Let us begin with a proline. It sits where a loop of our target turns into a helix, offering its nonpolar ring to whatever lies against it. The target is a molybdopterin-binding protein from Chryseobacterium, and the binder is a nanobody. All the structures and outcomes here are computed rather than measured, with each effect inferred by comparing predicted interfaces.

Here is the target: MKYFAALSVFLSIFLQAQKISVKGDLSKAVTFTYEDLQKYPVHEVKSIDILNHKMEFKKNLKNLKGVLLKDVLSGVIFDAPTPKELSIFYLVCTAEDGYKVVYSWNELFNTEAGDHIMLITSENGAPASGAKEGITLITPGDRATGRRYVKNLSEIVIKKAD

And here is the starting nanobody: QVQLQESGGGLVQAGGSLRLSCAASGRISDIYAIGWFRQAPGKEREFVATVGWKVPIIVYADFVKGRFTLSRDNAKNMVYLQMNSLKPEDTAVYYCGAGNDPFLMRFYKYNDYWGQGTQVTVSS

Predicted starting complex, target first:
Amino acid sequence: MKYFAALSVFLSIFLQAQKISVKGDLSKAVTFTYEDLQKYPVHEVKSIDILNHKMEFKKNLKNLKGVLLKDVLSGVIFDAPTPKELSIFYLVCTAEDGYKVVYSWNELFNTEAGDHIMLITSENGAPASGAKEGITLITPGDRATGRRYVKNLSEIVIKKAD
Amino acid sequence: QVQLQESGGGLVQAGGSLRLSCAASGRISDIYAIGWFRQAPGKEREFVATVGWKVPIIVYADFVKGRFTLSRDNAKNMVYLQMNSLKPEDTAVYYCGAGNDPFLMRFYKYNDYWGQGTQVTVSS
């Protein structure tokens, strides 16, 4: 009975320790936890269908709350010596399982679509901390929304085009 | 329609401290971020630190390296720059600037509003 209780606490701690690292062509690497994300303005999505690359329904996500990816990255200084050079930058967002998606700087910061790219912090009132799929990334403006549906987001690498 | 007024500059010996203040007035809702820039003789105005007005994230230039701390008082529409461990190379006119894009306003040409500046002189 004592070993059961100790195991439960240990397992709970690991499930709540998700971190998102941001590194690459930027002035200083940074890490965001679930608690760090709570400082940003909250946005809501009532419902979104996840469609795969063939436009087939996979699942529906309801009552989502989260924060904009552009807001989270507002504190990051990209290694751009002039504002014009920002146009060659992009982000590689990687899940814990290695799945990767890309956003350009322009898409994120210079289009209406970027106003809707979100890190999900709760679903149906349940916090992403401790959830199986963790903090997820969604791109509601995509047609095949599943192509940039990232579960357990772990890393964002800032890069610039050659 | 946004006015910015700096205060708190002066003469200080190397290793000393100063606190700069920026009072913002007018249509504050029209700005996204406010911050500090500095201009040494013969140089372009350079970014020091900014804080979001709507998203309260603070960004510092690399040369700050923890020596300066930016804070804000939303109730008073004030932004402060606490400058510690001052060096002779920190000598400059310090300007309060404000703009609509936190990624672009670190480039001084992308700030829509400026104060008149306050002189900071650090003697060796």

Numbering runs sequentially along each chain, with no antibody scheme. Each variant makes one replacement in the running best, which at first is the starting design.

We start with V55P, in the binder's CDR2, where Val55 rests against the target's Tyr40 and Pro41. Following this replacement, the target is predicted to be bound worse than by the running best. No reliable pose emerges, so we have no new contacts to read. Proline restricts the backbone and removes its amide hydrogen, which may not suit this loop.

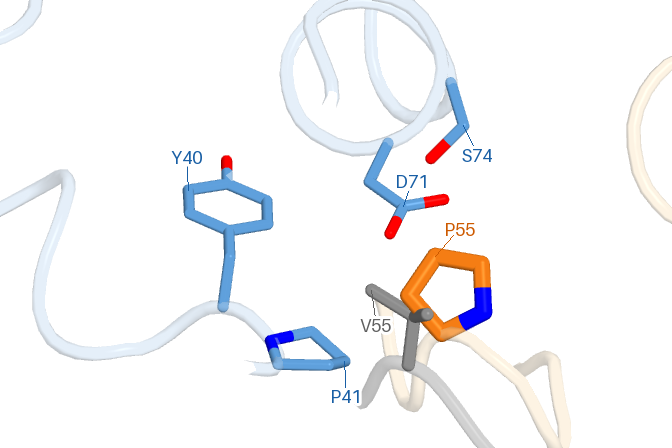
V55P near the target's Tyr40 and Pro41, with the old side chain in gray, the new one in orange and target residues in blue. In every panel, a dashed line is a polar contact in that particular model; the text counts only contacts that most of the models share.

V55A trims that same valine, the partner of the target's Tyr40 and Pro41, to a methyl group. What happens to predicted binding is that it goes down. The binder's placement is uncertain, but alanine plausibly cannot reach the rings that valine covers.

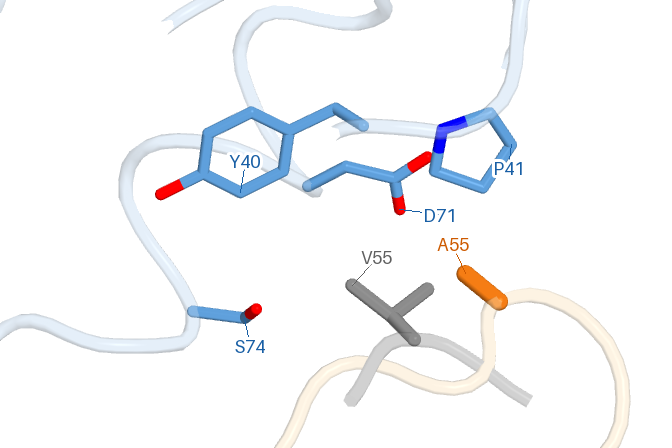
V55A beside the target's Tyr40 and Pro41.

Over in CDR3, Y110R puts arginine in place of a tyrosine lying on our opening proline, the target's Pro83. Carrying it, the nanobody is expected to be a far weaker binder than the running best. It finds no dependable pose. Aromatic rings stack well on proline, and a flexible, charged chain is probably a poor substitute.

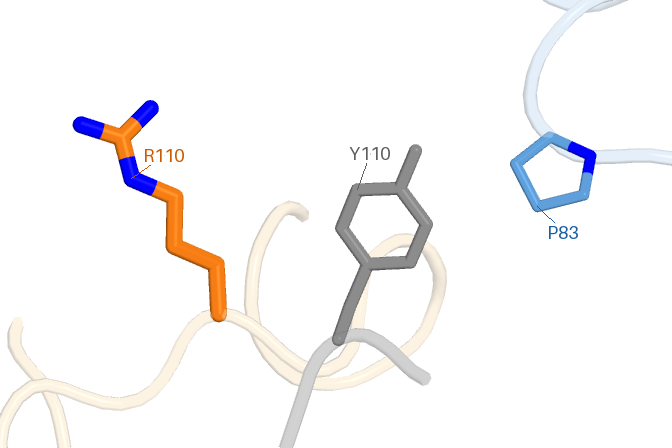
Y110R next to the target's Pro83.

F103V shrinks the CDR3 phenylalanine that touches the target's Ser74 and Phe109. For this replacement, the computed verdict on binding is about unchanged, and we keep the starting design. Valine touches the same residues, which suggests that a smaller nonpolar group can do the ring's job here.

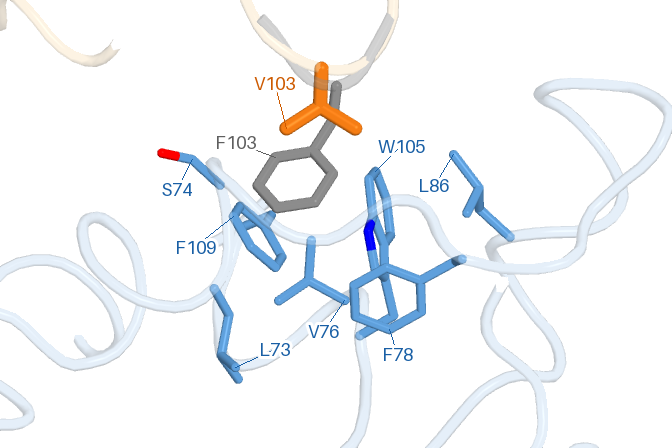
F103V among target residues including Ser74, Trp105 and Phe109.

F103R exchanges that phenylalanine, against the target's Ser74 and Phe109, for arginine. Relative to the running best, this is predicted to be detrimental to binding. The complex does not settle into a clear arrangement, perhaps because a charge is costly to bury in a largely nonpolar patch.

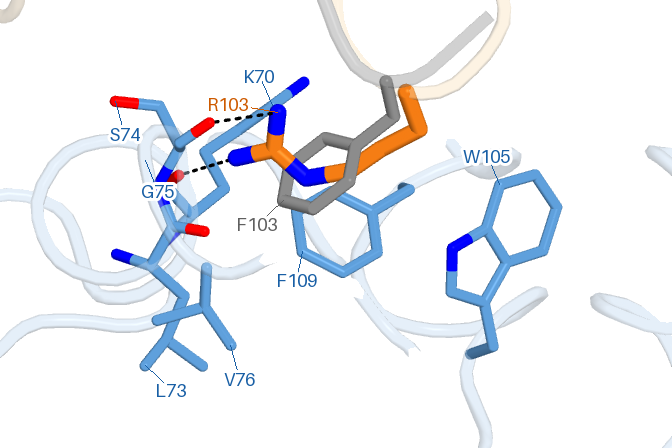
F103R with target residues including Lys70, Ser74 and Phe109.

Back in CDR2, V55W sets a large aromatic group where valine meets the target's Tyr40 and Pro41. If tested, it is expected to come out behind the running best. There is no trustworthy pose to inspect. With proline, alanine and tryptophan all falling short, I infer a preference for valine's modest size and branched shape.

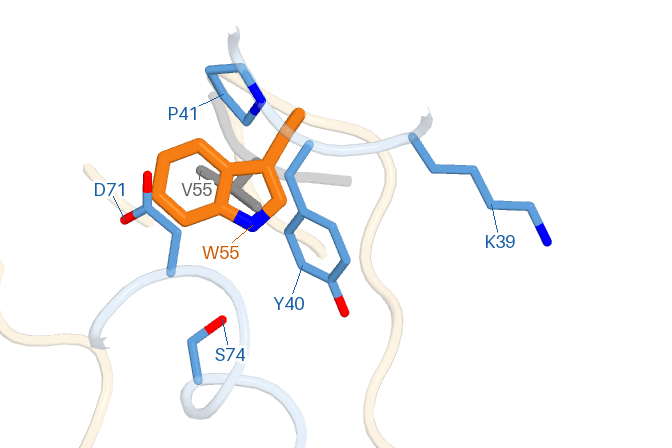
V55W near the target's Lys39, Tyr40 and Pro41.

Now take F107M. The binder's Phe107, in CDR3, nestles against the target's Thr82, Pro83 and Leu86. After this replacement, the target is predicted to be bound far worse than by the running best. The binder cannot be placed with confidence. Methionine is nonpolar too, so what is missing may be the flat, rigid ring.

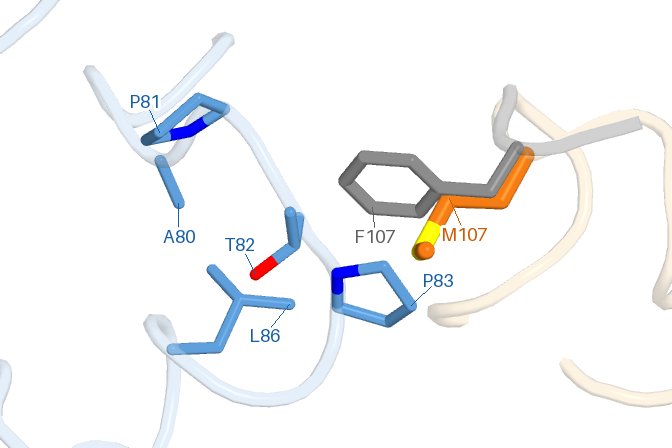
F107M laid onto the earlier design's pose, near the target's Thr82, Pro83 and Leu86.

Y110I swaps the tyrosine on the target's Pro83 for a branched hydrocarbon. What predicted binding does here is drop steeply. No firm pose appears. Since neither arginine nor isoleucine stands in for tyrosine, its aromatic face probably matters, though we cannot exclude a role for its hydroxyl.

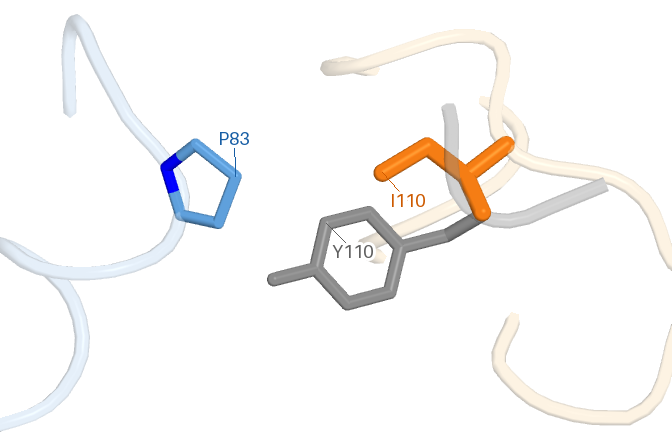
Y110I beside the target's Pro83.

F103G removes altogether the side chain that touches the target's Ser74 and Phe109. With glycine there, the nanobody is modelled as a far weaker binder than the running best. Its position on the target is unresolved. This version of the binder seems to need some nonpolar bulk at 103, whether for contact or to steady the loop.

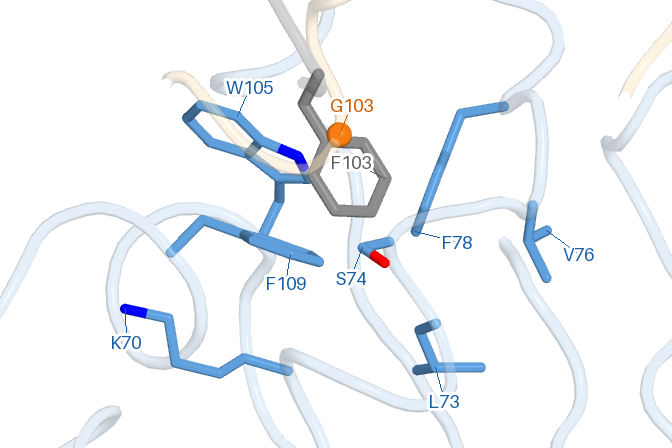
F103G amid target residues including Leu73, Ser74, Phe78 and Phe109.

V59E brings an acid into CDR2, where Val59 lies over the target's Gly75 and Ile77. The computed verdict is binding greatly weakened relative to the running best. We get no convincing pose, but a carboxylate here would likely give up water without finding a charged partner.

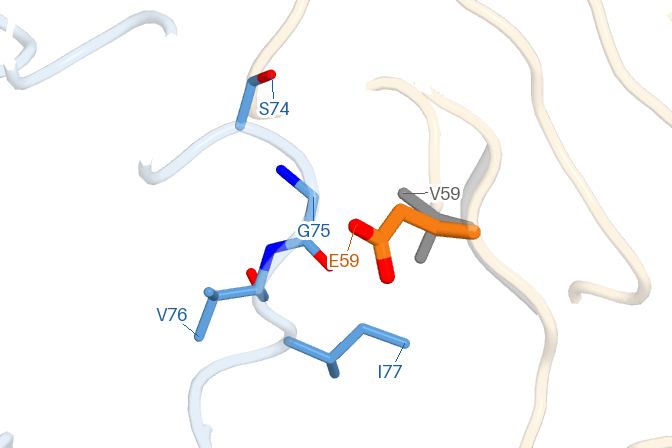
V59E laid onto the earlier design's pose, by the target's Gly75 and Ile77.

F107V puts a short, branched side chain where phenylalanine meets the target's Thr82, Pro83 and Leu86. Against the running best, it is predicted to be severely detrimental to binding. Again the pose is undetermined. Taken with methionine, valine suggests that being nonpolar is not enough at this position.

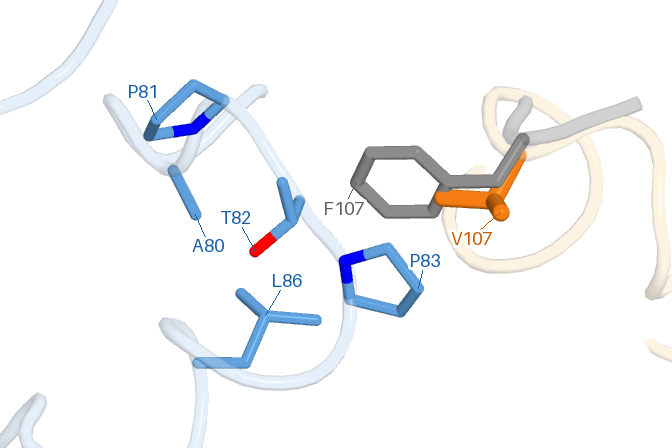
F107V laid onto the earlier design's pose, with the target's Thr82, Pro83 and Leu86.

I57S places a small hydroxyl-bearing residue in CDR2, where Ile57 leans on the target's Tyr40. Put to the test, it is expected to finish far ahead of the running best, and we carry it forward. Ser57 hydrogen-bonds to the target's Ser74 and to the backbone of its Gly75. Elsewhere, the binder's Pro56 now rests on the target's Tyr40, while Tyr32 in CDR1 hydrogen-bonds to the target's Asp71 and touches Ser74. My reading is that losing isoleucine's bulk lets both loops settle closer, bringing polar partners within reach.

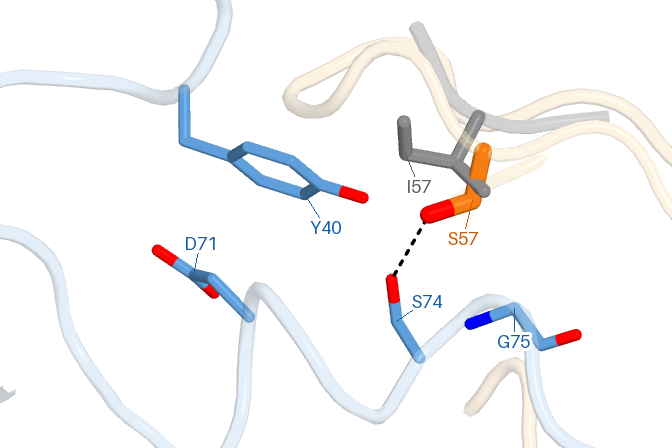
I57S with the target's Tyr40, Asp71, Ser74 and Gly75.

On this new background, L104T alters a CDR3 leucine that contacts the target's Pro83 and Leu86. Following the replacement, the target is predicted to be bound worse than by the running best. Threonine makes no consistent contact with the target, probably because it is too short and polar to fill leucine's place.

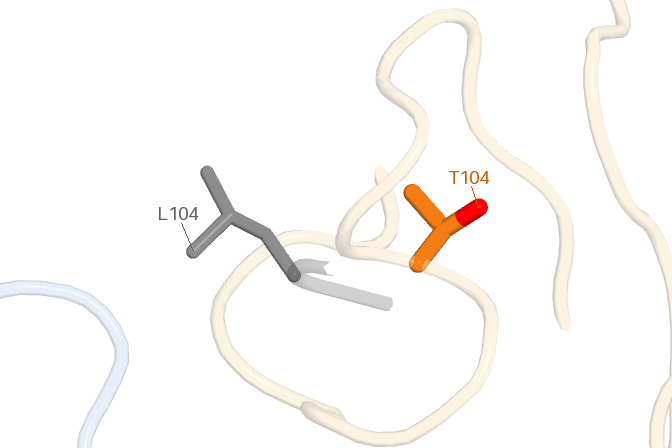
L104T, with the old binder laid onto the new pose and no target residue close enough to be drawn.

P56Y replaces the CDR2 proline that sits against the target's Lys39 and Tyr40. What happens to modelled binding is that it falls sharply. No well-defined complex results. Tyrosine may be too large, or the loop may depend on proline's rigidity, and this variant cannot separate the two.

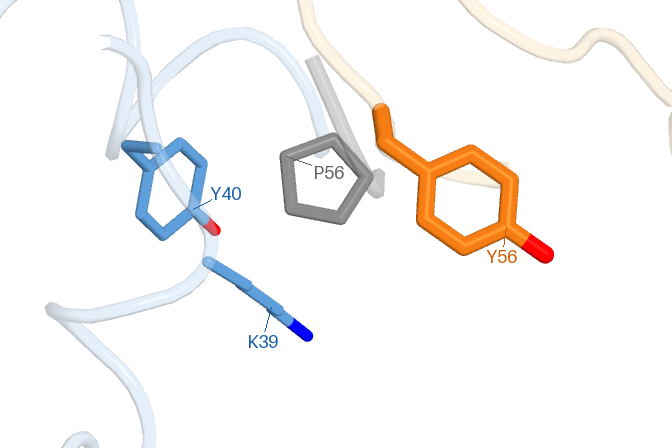
P56Y alongside the target's Lys39 and Tyr40.

Next comes F103G, with Ser57 in place. Here the binder's Phe103 touches the target's Leu73, Ser74, Phe78 and Phe109. Carrying glycine, the nanobody is predicted to be a stronger binder than the running best, so this replacement is kept too. Gly103 only grazes the target's Ser74, Leu86 and Phe109, but its neighbours rearrange. The binder's Pro102 gains the target's Phe109, its Leu104 trades the target's Pro83 for Trp105, and its Phe107 loses the target's Pro81.

Remember that this very replacement fares far worse in the starting design, and the two backgrounds differ only at position 57. Perhaps, with CDR1 and CDR2 better anchored, glycine's flexibility lets CDR3 find a closer fit.

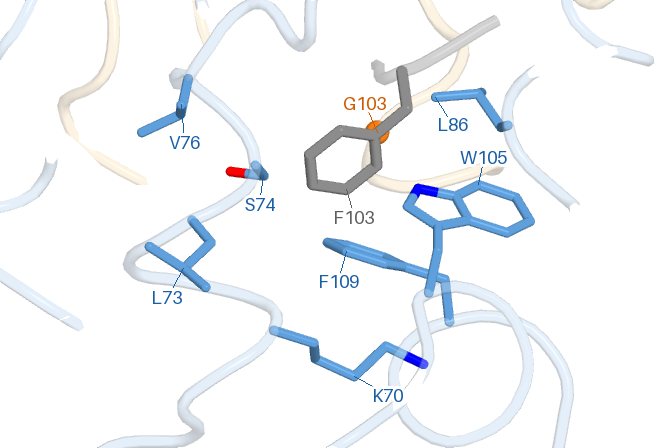
F103G near target residues including Ser74, Leu86, Trp105 and Phe109.

Y32F takes the hydroxyl off the CDR1 tyrosine, which both touches and hydrogen-bonds to the target's Asp71 and Ser74. The computed call on binding is much weakened relative to the running best. Phenylalanine still touches Ser74, but the hydrogen bonds and the Asp71 contact are gone. So small a chemical change points strongly to those bonds as the reason.

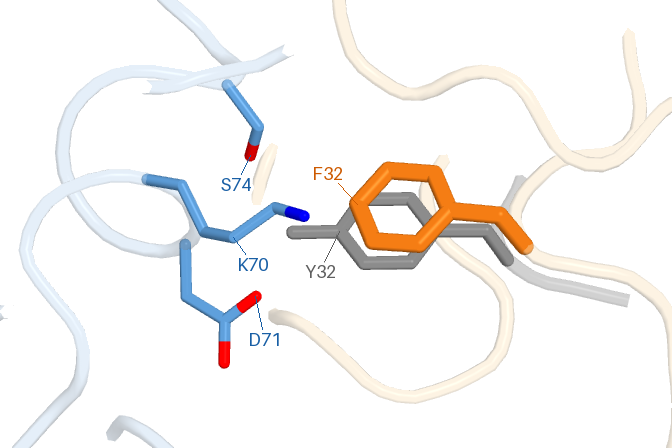
Y32F facing the target's Lys70, Asp71 and Ser74.

V55P is now made in the binder carrying I57S+F103G, where Val55 contacts the target's Tyr40, Pro41 and Asp71. Relative to the running best, it is predicted to be highly detrimental to binding. No credible pose is found. Proline fares poorly on both backgrounds, possibly because it distorts the loop just before Pro56.

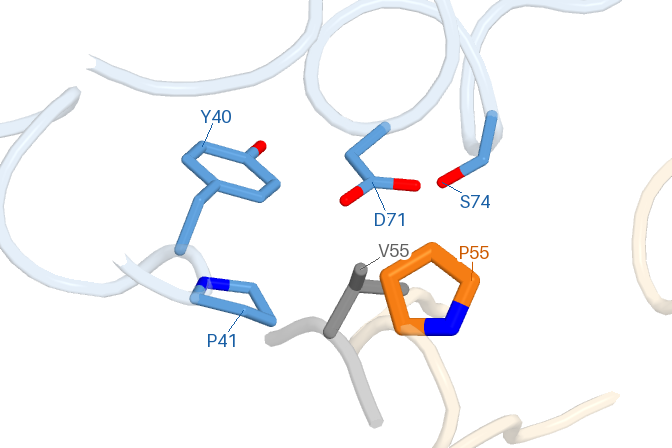
V55P with the target's Tyr40, Pro41, Asp71 and Ser74.

F107L substitutes leucine for the phenylalanine that now lies on the target's Thr82 and Pro83. If tested, it is expected to come out far behind the running best. Leucine holds on to Pro83 but loses Thr82. As with methionine and valine, an aliphatic chain apparently cannot match the ring's broad face.

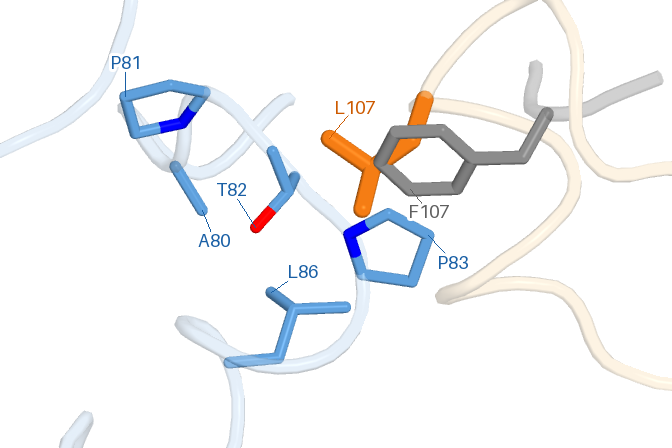
F107L near the target's Thr82, Pro83 and Leu86.

The best design overall, then, is I57S+F103G, which has a confidently modelled interface and is predicted to bind far better than the start.

Here is its sequence: QVQLQESGGGLVQAGGSLRLSCAASGRISDIYAIGWFRQAPGKEREFVATVGWKVPSIVYADFVKGRFTLSRDNAKNMVYLQMNSLKPEDTAVYYCGAGNDPGLMRFYKYNDYWGQGTQVTVSS

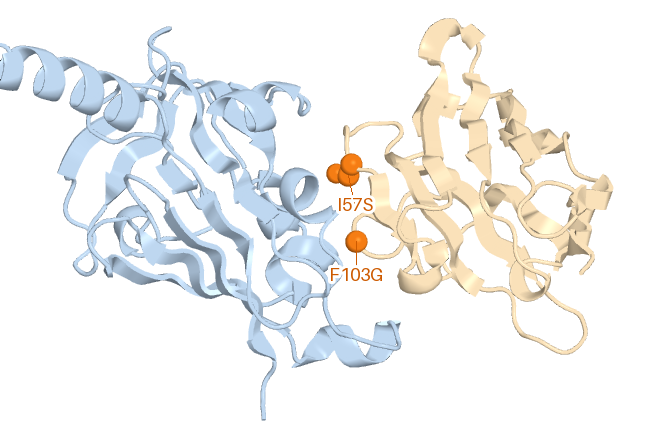
The whole final complex, with the target in pale blue, the binder in pale orange and the side chains that differ from the start as orange spheres.

So what does this target want from a binder? The predictions favor aromatic rings around its Pro83, supplied by the binder's Phe107 and Tyr110, and a tyrosine at binder position 32 whose hydroxyl reaches the target's Asp71 and Ser74. In CDR2 they favor compact nonpolar residues: Val55 and Pro56 around the target's Tyr40, and Val59 over its Gly75 and Ile77. In CDR3 they prefer leucine to threonine at 104, where it ends up against the target's Trp105. The binder's Pro102 meets the target's Lys70 and Phe109, and its Arg106 hydrogen-bonds to the target's backbone at Phe78 and Ala80, though no variant tests either.

At binder positions 57 and 103, the predictions favor small residues. Serine at 57 may serve mainly by making room, since its own hydrogen bonds are not among the final design's clear contacts. Glycine at 103 is favored only once that serine is present.

What they disfavor in the binder is an acid at 59, arginine at 103, proline or a marked change of size at 55, tyrosine at 56, losing the hydroxyl at 32, and giving up either ring that lies against the target's Pro83.